# Changes to a nanobody against the C11orf68 homolog of Saccostrea cucullata

The starting design is a 124-residue nanobody whose CDR2 and CDR3 loops sit against the UPF0696 protein C11orf68 homolog from Saccostrea cucullata. All structures and outcomes described here are computed predictions, not laboratory measurements.

Target sequence: DDGFGWIRVVRSEKSKYENDSDEMDVLGLKEAWENLKASARDISKDKIFELANNFRVTAGKWMFFVSTGGKGDYLWSLVAKGIVNGNTLARKAKISASTLGRECPYANVHVVCIKNDNFCDEDQVYESERTIRSLGIKCQLQYKPDIFTRLEVYKNNIWNLRPTIYISNFDVISNATIIKEVW

Starting nanobody: QVQLVESGGGLVQTGDSLRLSCAASGRTISDAALGWFRQAPGKERELVAAISRRRDRTYYADFAKGRFTISRDNAKNMLYLRMSSLKPEDTAVYYCAADTKGNGYRHPSGYDYWGQGTQVTVSS

Residues are numbered sequentially along each chain, not by an antibody scheme. In CDR2, Arg53, Arg54 and Arg57 face an acidic stretch of the target, Asp121 to Asp123, where a loop runs into a helix. In CDR3, Gly102 to Gly104 make backbone hydrogen bonds to the target, Tyr105 and Arg106 meet its Glu122, and His107 rests on another target helix at Lys45, Asp46 and Phe49.

## Trial 1: R57Y

With R57Y in CDR2, the modelled interface deteriorates. Arg57 forms salt bridges with the target's Glu122 and Asp123 and lies against its Tyr126, whereas the variant cannot be placed reliably. Tyrosine offers a ring for packing, but probably cannot make up for the missing charge.

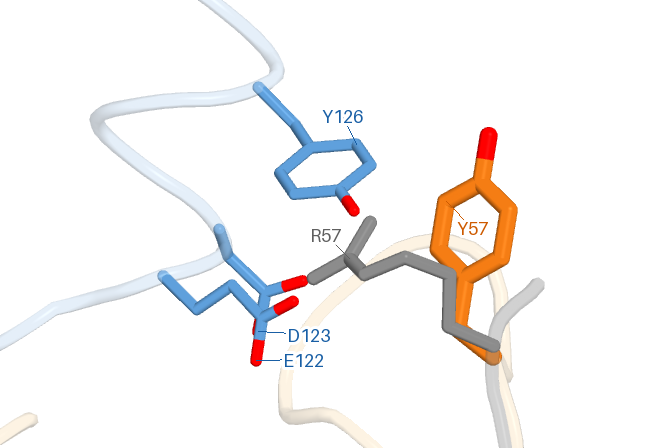
R57Y laid onto the earlier design's pose near Glu122, Asp123 and Tyr126, with the old side chain gray, the new one orange and target residues blue. These views use one predicted model apiece and draw its polar contacts as dashes; the text counts only contacts that most of the models share.

## Trial 2: H107F

The predicted effect of H107F in CDR3 is positive. Phenylalanine touches the same target residues as histidine: Lys45, Asp46 and Phe49. Its less polar ring plausibly suits Phe49 and the hydrocarbon part of Lys45 better. Elsewhere, the binder's Ser109 gains contact with the target's Glu50, while Arg106 loses its salt bridge to Glu122. H107F is carried forward.

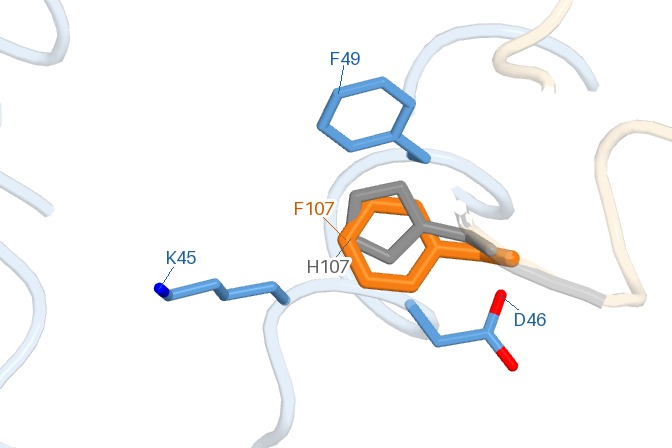
H107F beside the target's Lys45, Asp46 and Phe49.

## Trial 3: Y105R

Y105R in CDR3 is predicted to bind much more weakly than the best design so far. Tyr105 both hydrogen-bonds to the target's Glu122 and packs against it; with arginine, no dependable binding mode emerges. A positive charge might seem suited to a glutamate, but the ring's shape and hydroxyl appear to matter more.

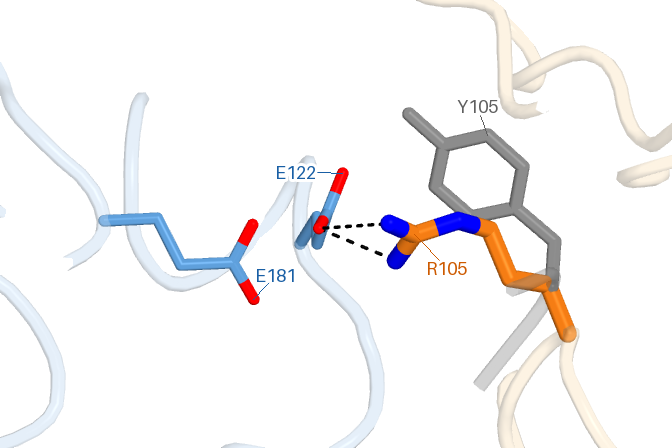
Y105R with the target's Glu122 and Glu181.

## Trial 4: G104S

G104S makes the modelled interface deteriorate sharply. Gly104 in CDR3 pairs its backbone with that of the target's Cys120, and the serine variant's placement is uncertain. So close an approach may leave no room for a side chain, or may need a backbone shape that glycine adopts most easily.

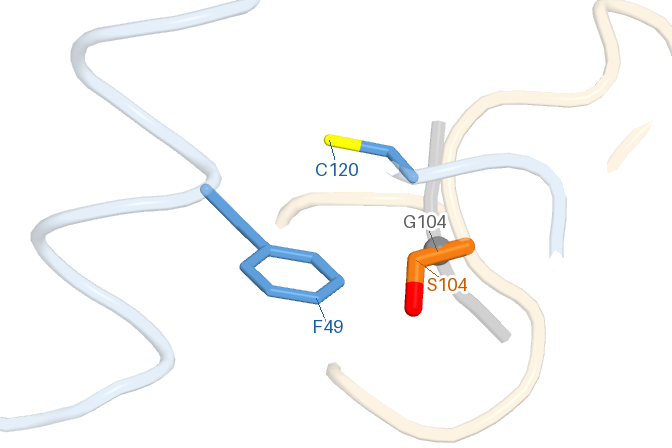
G104S near the target's Phe49 and Cys120.

## Trial 5: R57S

For R57S, the predicted effect is negative. Arginine's salt bridges to the target's Glu122 and Asp123 disappear, along with its packing on Tyr126, and serine makes no lasting contact in their place. It is presumably too short to reach, besides being uncharged.

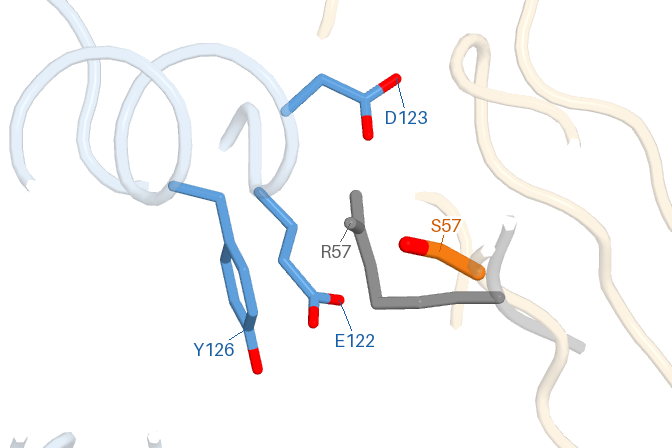
R57S with the target's Glu122, Asp123 and Tyr126.

## Trial 6: F107D

The F107D variant is predicted to bind far more weakly. Phe107 covers the target's Lys45, Asp46 and Phe49, but with aspartate the complex is poorly defined. Although it could in principle pair with Lys45, aspartate removes the ring and brings negative charge near Asp46, both likely costs.

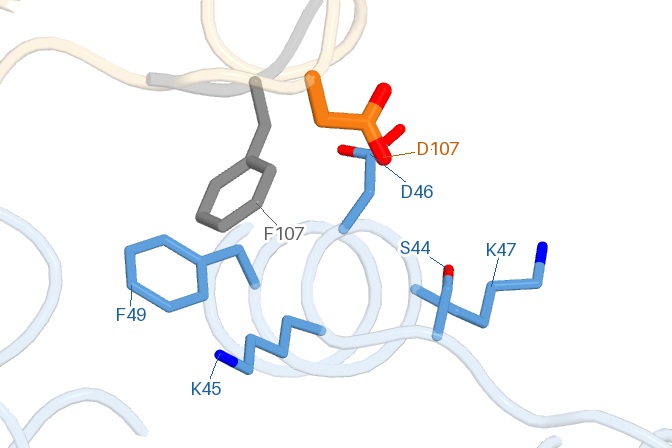
F107D laid onto the earlier design's pose, by the target's Ser44, Lys45, Asp46, Lys47 and Phe49.

## Trial 7: G102P

Under G102P in CDR3, the modelled interface deteriorates. Proline keeps the backbone hydrogen bond to the target's Asn118, but only packs against Asp121, where glycine makes a backbone-to-backbone hydrogen bond. Proline has no amide hydrogen to donate, which probably explains the loss. The binder's Ser109 also loses touch with the target's Glu50.

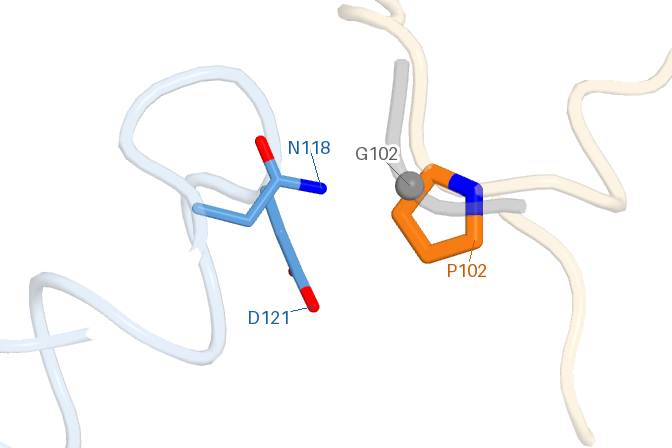
G102P beside the target's Asn118 and Asp121.

## Trial 8: N103F

N103F in CDR3 has a strongly negative predicted effect. Asn103 nestles against the target's Asn53 and makes a backbone hydrogen bond to it; the variant finds no convincing position. A bulky hydrophobic ring may fit badly in this polar spot.

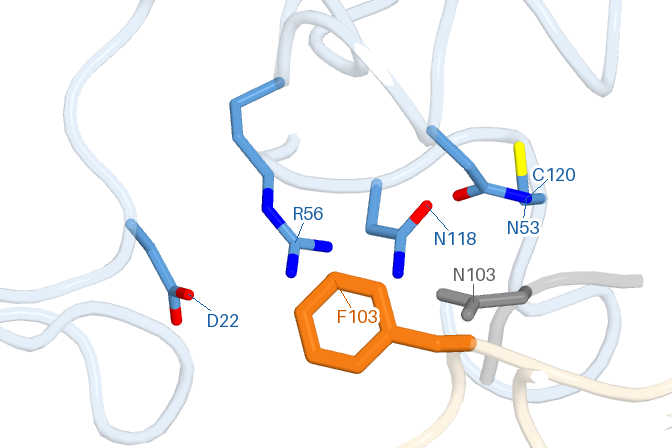
N103F among the target's Asp22, Asn53, Arg56, Asn118 and Cys120.

## Trial 9: R57E

With R57E, the nanobody is predicted to bind much more weakly, and its placement becomes unreliable. The change puts a negative charge where arginine pairs with the target's Glu122 and Asp123, likely turning attraction into repulsion.

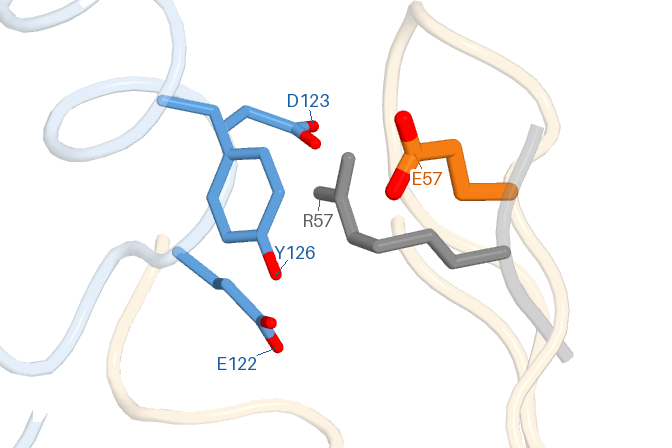
R57E with the target's Glu122, Asp123 and Tyr126.

## Trial 10: Y59I

The predicted effect of Y59I in CDR2 is negative. Neither tyrosine nor isoleucine holds a consistent contact with the target, and the binder's Arg106 even regains its salt bridge to the target's Glu122. The contacts do not explain this outcome.

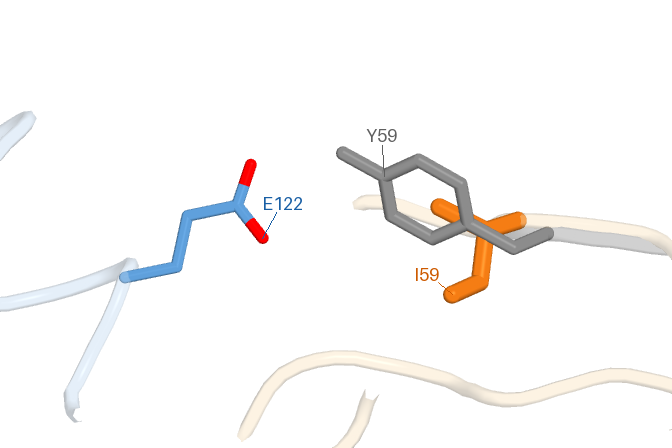
Y59I with the target's Glu122.

## Trial 11: S52A

S52A in CDR2 is predicted to bind more weakly. Serine and alanine alike only graze the target's Asp123, so the contacts offer no clear cause. The hydroxyl may help shape the loop next to the binder's Arg53.

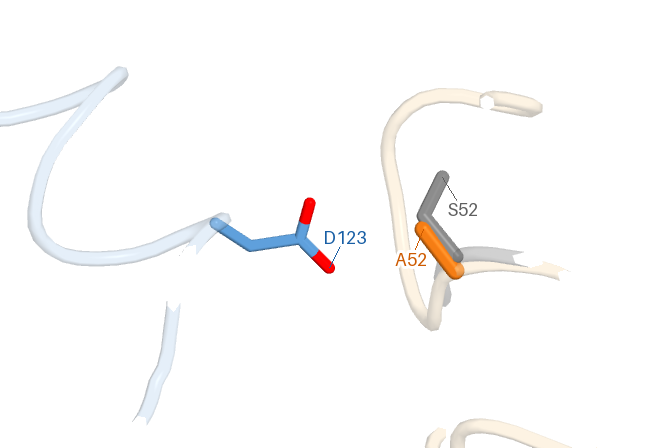
S52A near the target's Asp123.

## Trial 12: N103I

The modelled interface deteriorates greatly with N103I. Asparagine's packing and backbone hydrogen bond at the target's Asn53 give way to an ill-defined complex. Isoleucine is smaller than phenylalanine yet also does badly, suggesting that polarity or shape matters here as well as size.

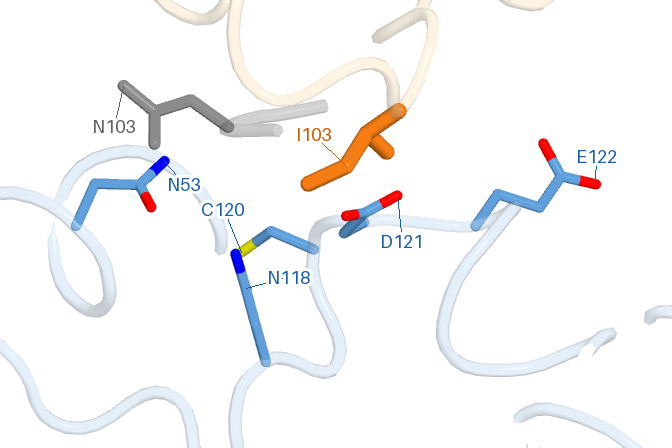
N103I laid onto the earlier design's pose, near the target's Asn53, Asn118, Cys120, Asp121 and Glu122.

## Trial 13: R57Q

R57Q has a large negative predicted effect. Glutamine can donate hydrogen bonds but cannot reproduce arginine's salt bridges to the target's Glu122 and Asp123, and no trustworthy arrangement results. Every replacement so far removes the positive charge, the likely common cause, though the contacts do not say why glutamine fares worse than serine or tyrosine.

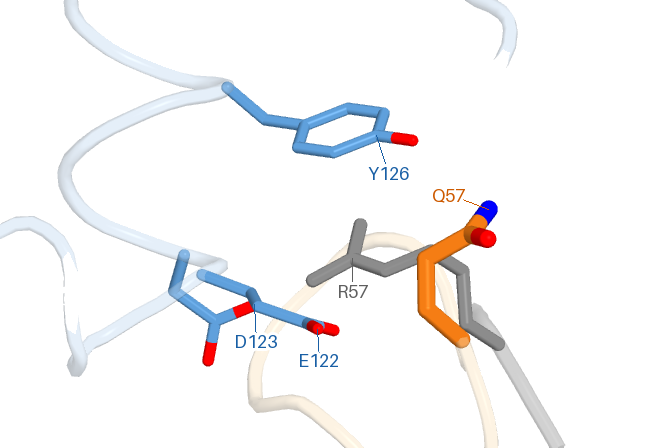
R57Q with the target's Glu122, Asp123 and Tyr126.

## Trial 14: F107N

Predicted binding is far weaker with F107N. The ring that lies on the target's Lys45, Asp46 and Phe49 is gone, and the nanobody's position is left in doubt. Since asparagine is neutral, charge repulsion is unlikely to be the whole story for aspartate; this site seems to need a broad packing surface.

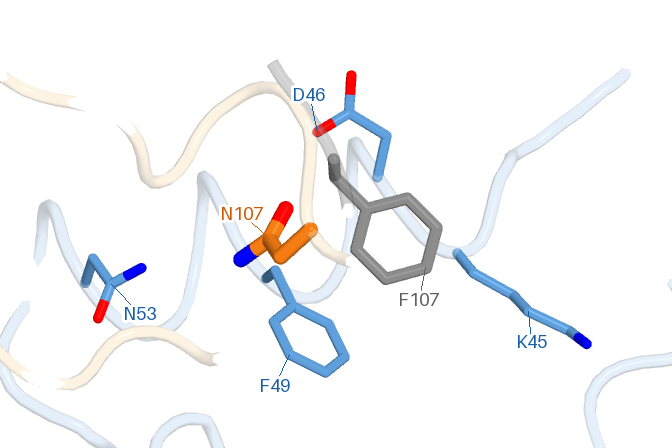
F107N laid onto the earlier design's pose, by the target's Lys45, Asp46, Phe49 and Asn53.

## Trial 15: R106K

With R106K in CDR3, the modelled interface improves. In the best design so far, Arg106 forms a salt bridge only with Glu181, on a target strand; lysine keeps it and also reaches Glu122. Its compact charged tip may fit better between these glutamates. R106K is kept alongside H107F.

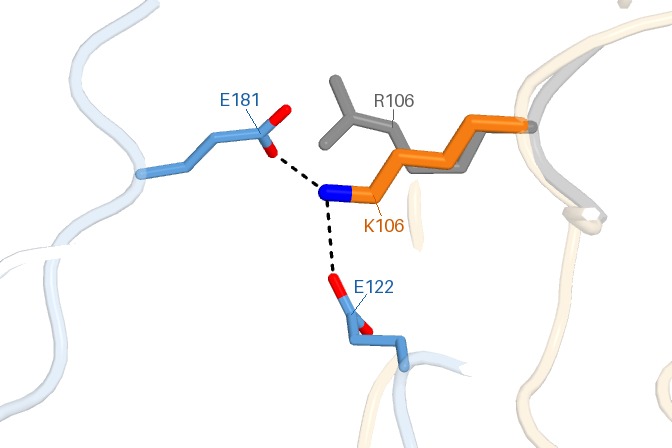
R106K with the target's Glu122 and Glu181.

## Trial 16: P108E

P108E in CDR3 is predicted to bind more tightly. Proline packs against the target's Asp46, whereas glutamate merely brushes it. Less contact and a like charge do not account for the gain, though removing proline might let the loop settle more comfortably. P108E joins the best design so far.

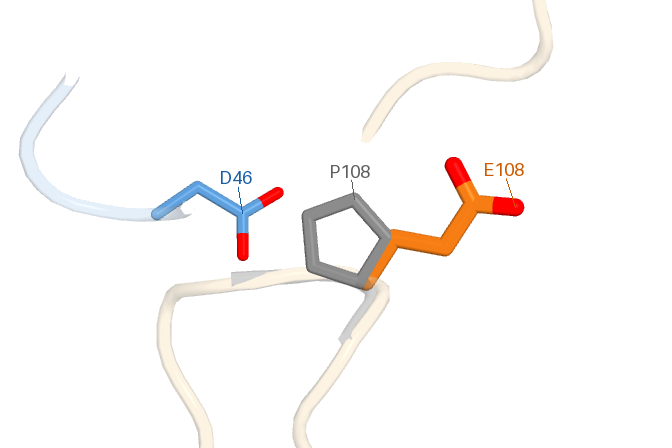
P108E beside the target's Asp46.

## Trial 17: R53Y

The predicted effect of R53Y in CDR2 is strongly negative. Tyrosine packs against the target's Asp121 and Asp123 and keeps the backbone hydrogen bond to Asp123, but arginine's salt bridges to both are lost. A new hydrogen bond from the binder's Ser52 to Asp123 does not compensate, which points to charge as arginine's main contribution.

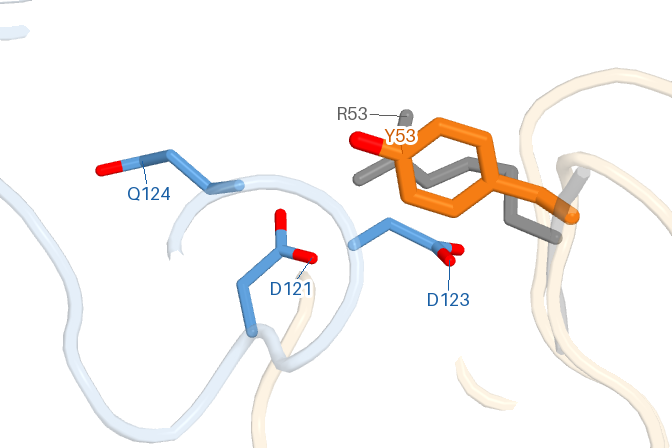
R53Y with the target's Asp121, Asp123 and Gln124.

## R106K/H107F/P108E

The best design overall carries R106K/H107F/P108E, all in CDR3. It is predicted to bind much more tightly than the start, with moderate confidence in the modelled interface. Its Ser109 now hydrogen-bonds to the target's Asp46 and rests against Glu50.

Final nanobody: QVQLVESGGGLVQTGDSLRLSCAASGRTISDAALGWFRQAPGKERELVAAISRRRDRTYYADFAKGRFTISRDNAKNMLYLRMSSLKPEDTAVYYCAADTKGNGYKFESGYDYWGQGTQVTVSS

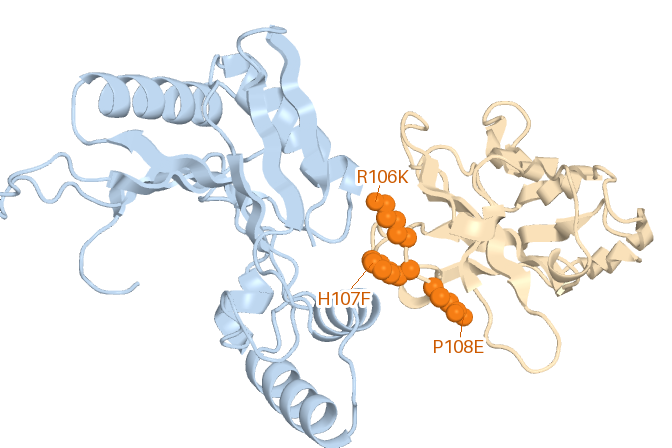
The whole final complex, with the target pale blue, the binder pale orange and the side chains that differ from the start as orange spheres.

## What this target wants from a binder

The predictions favor positive charge facing the target's acidic residues: arginine at binder positions 53 and 57 for Asp121, Glu122 and Asp123, and lysine at 106 between Glu122 and Glu181. That preference does not extend to position 105, where tyrosine is favored over arginine.

Along the target's Asn118 to Asp121 loop and nearby Asn53, they favor the binder's Gly102, Asn103 and Gly104, with their backbone hydrogen bonds intact. Against the target's Phe49 helix, they favor an aromatic ring at 107, phenylalanine over histidine. Glutamate is preferred to proline at 108, and Ser52 and Tyr59 to their tested replacements, for reasons the contacts leave open.

The changes they argue against are neutral or acidic replacements for the binder's Arg53 and Arg57, proline at 102, hydrophobic bulk at 103, even a small side chain at 104, and short polar or acidic residues at 107.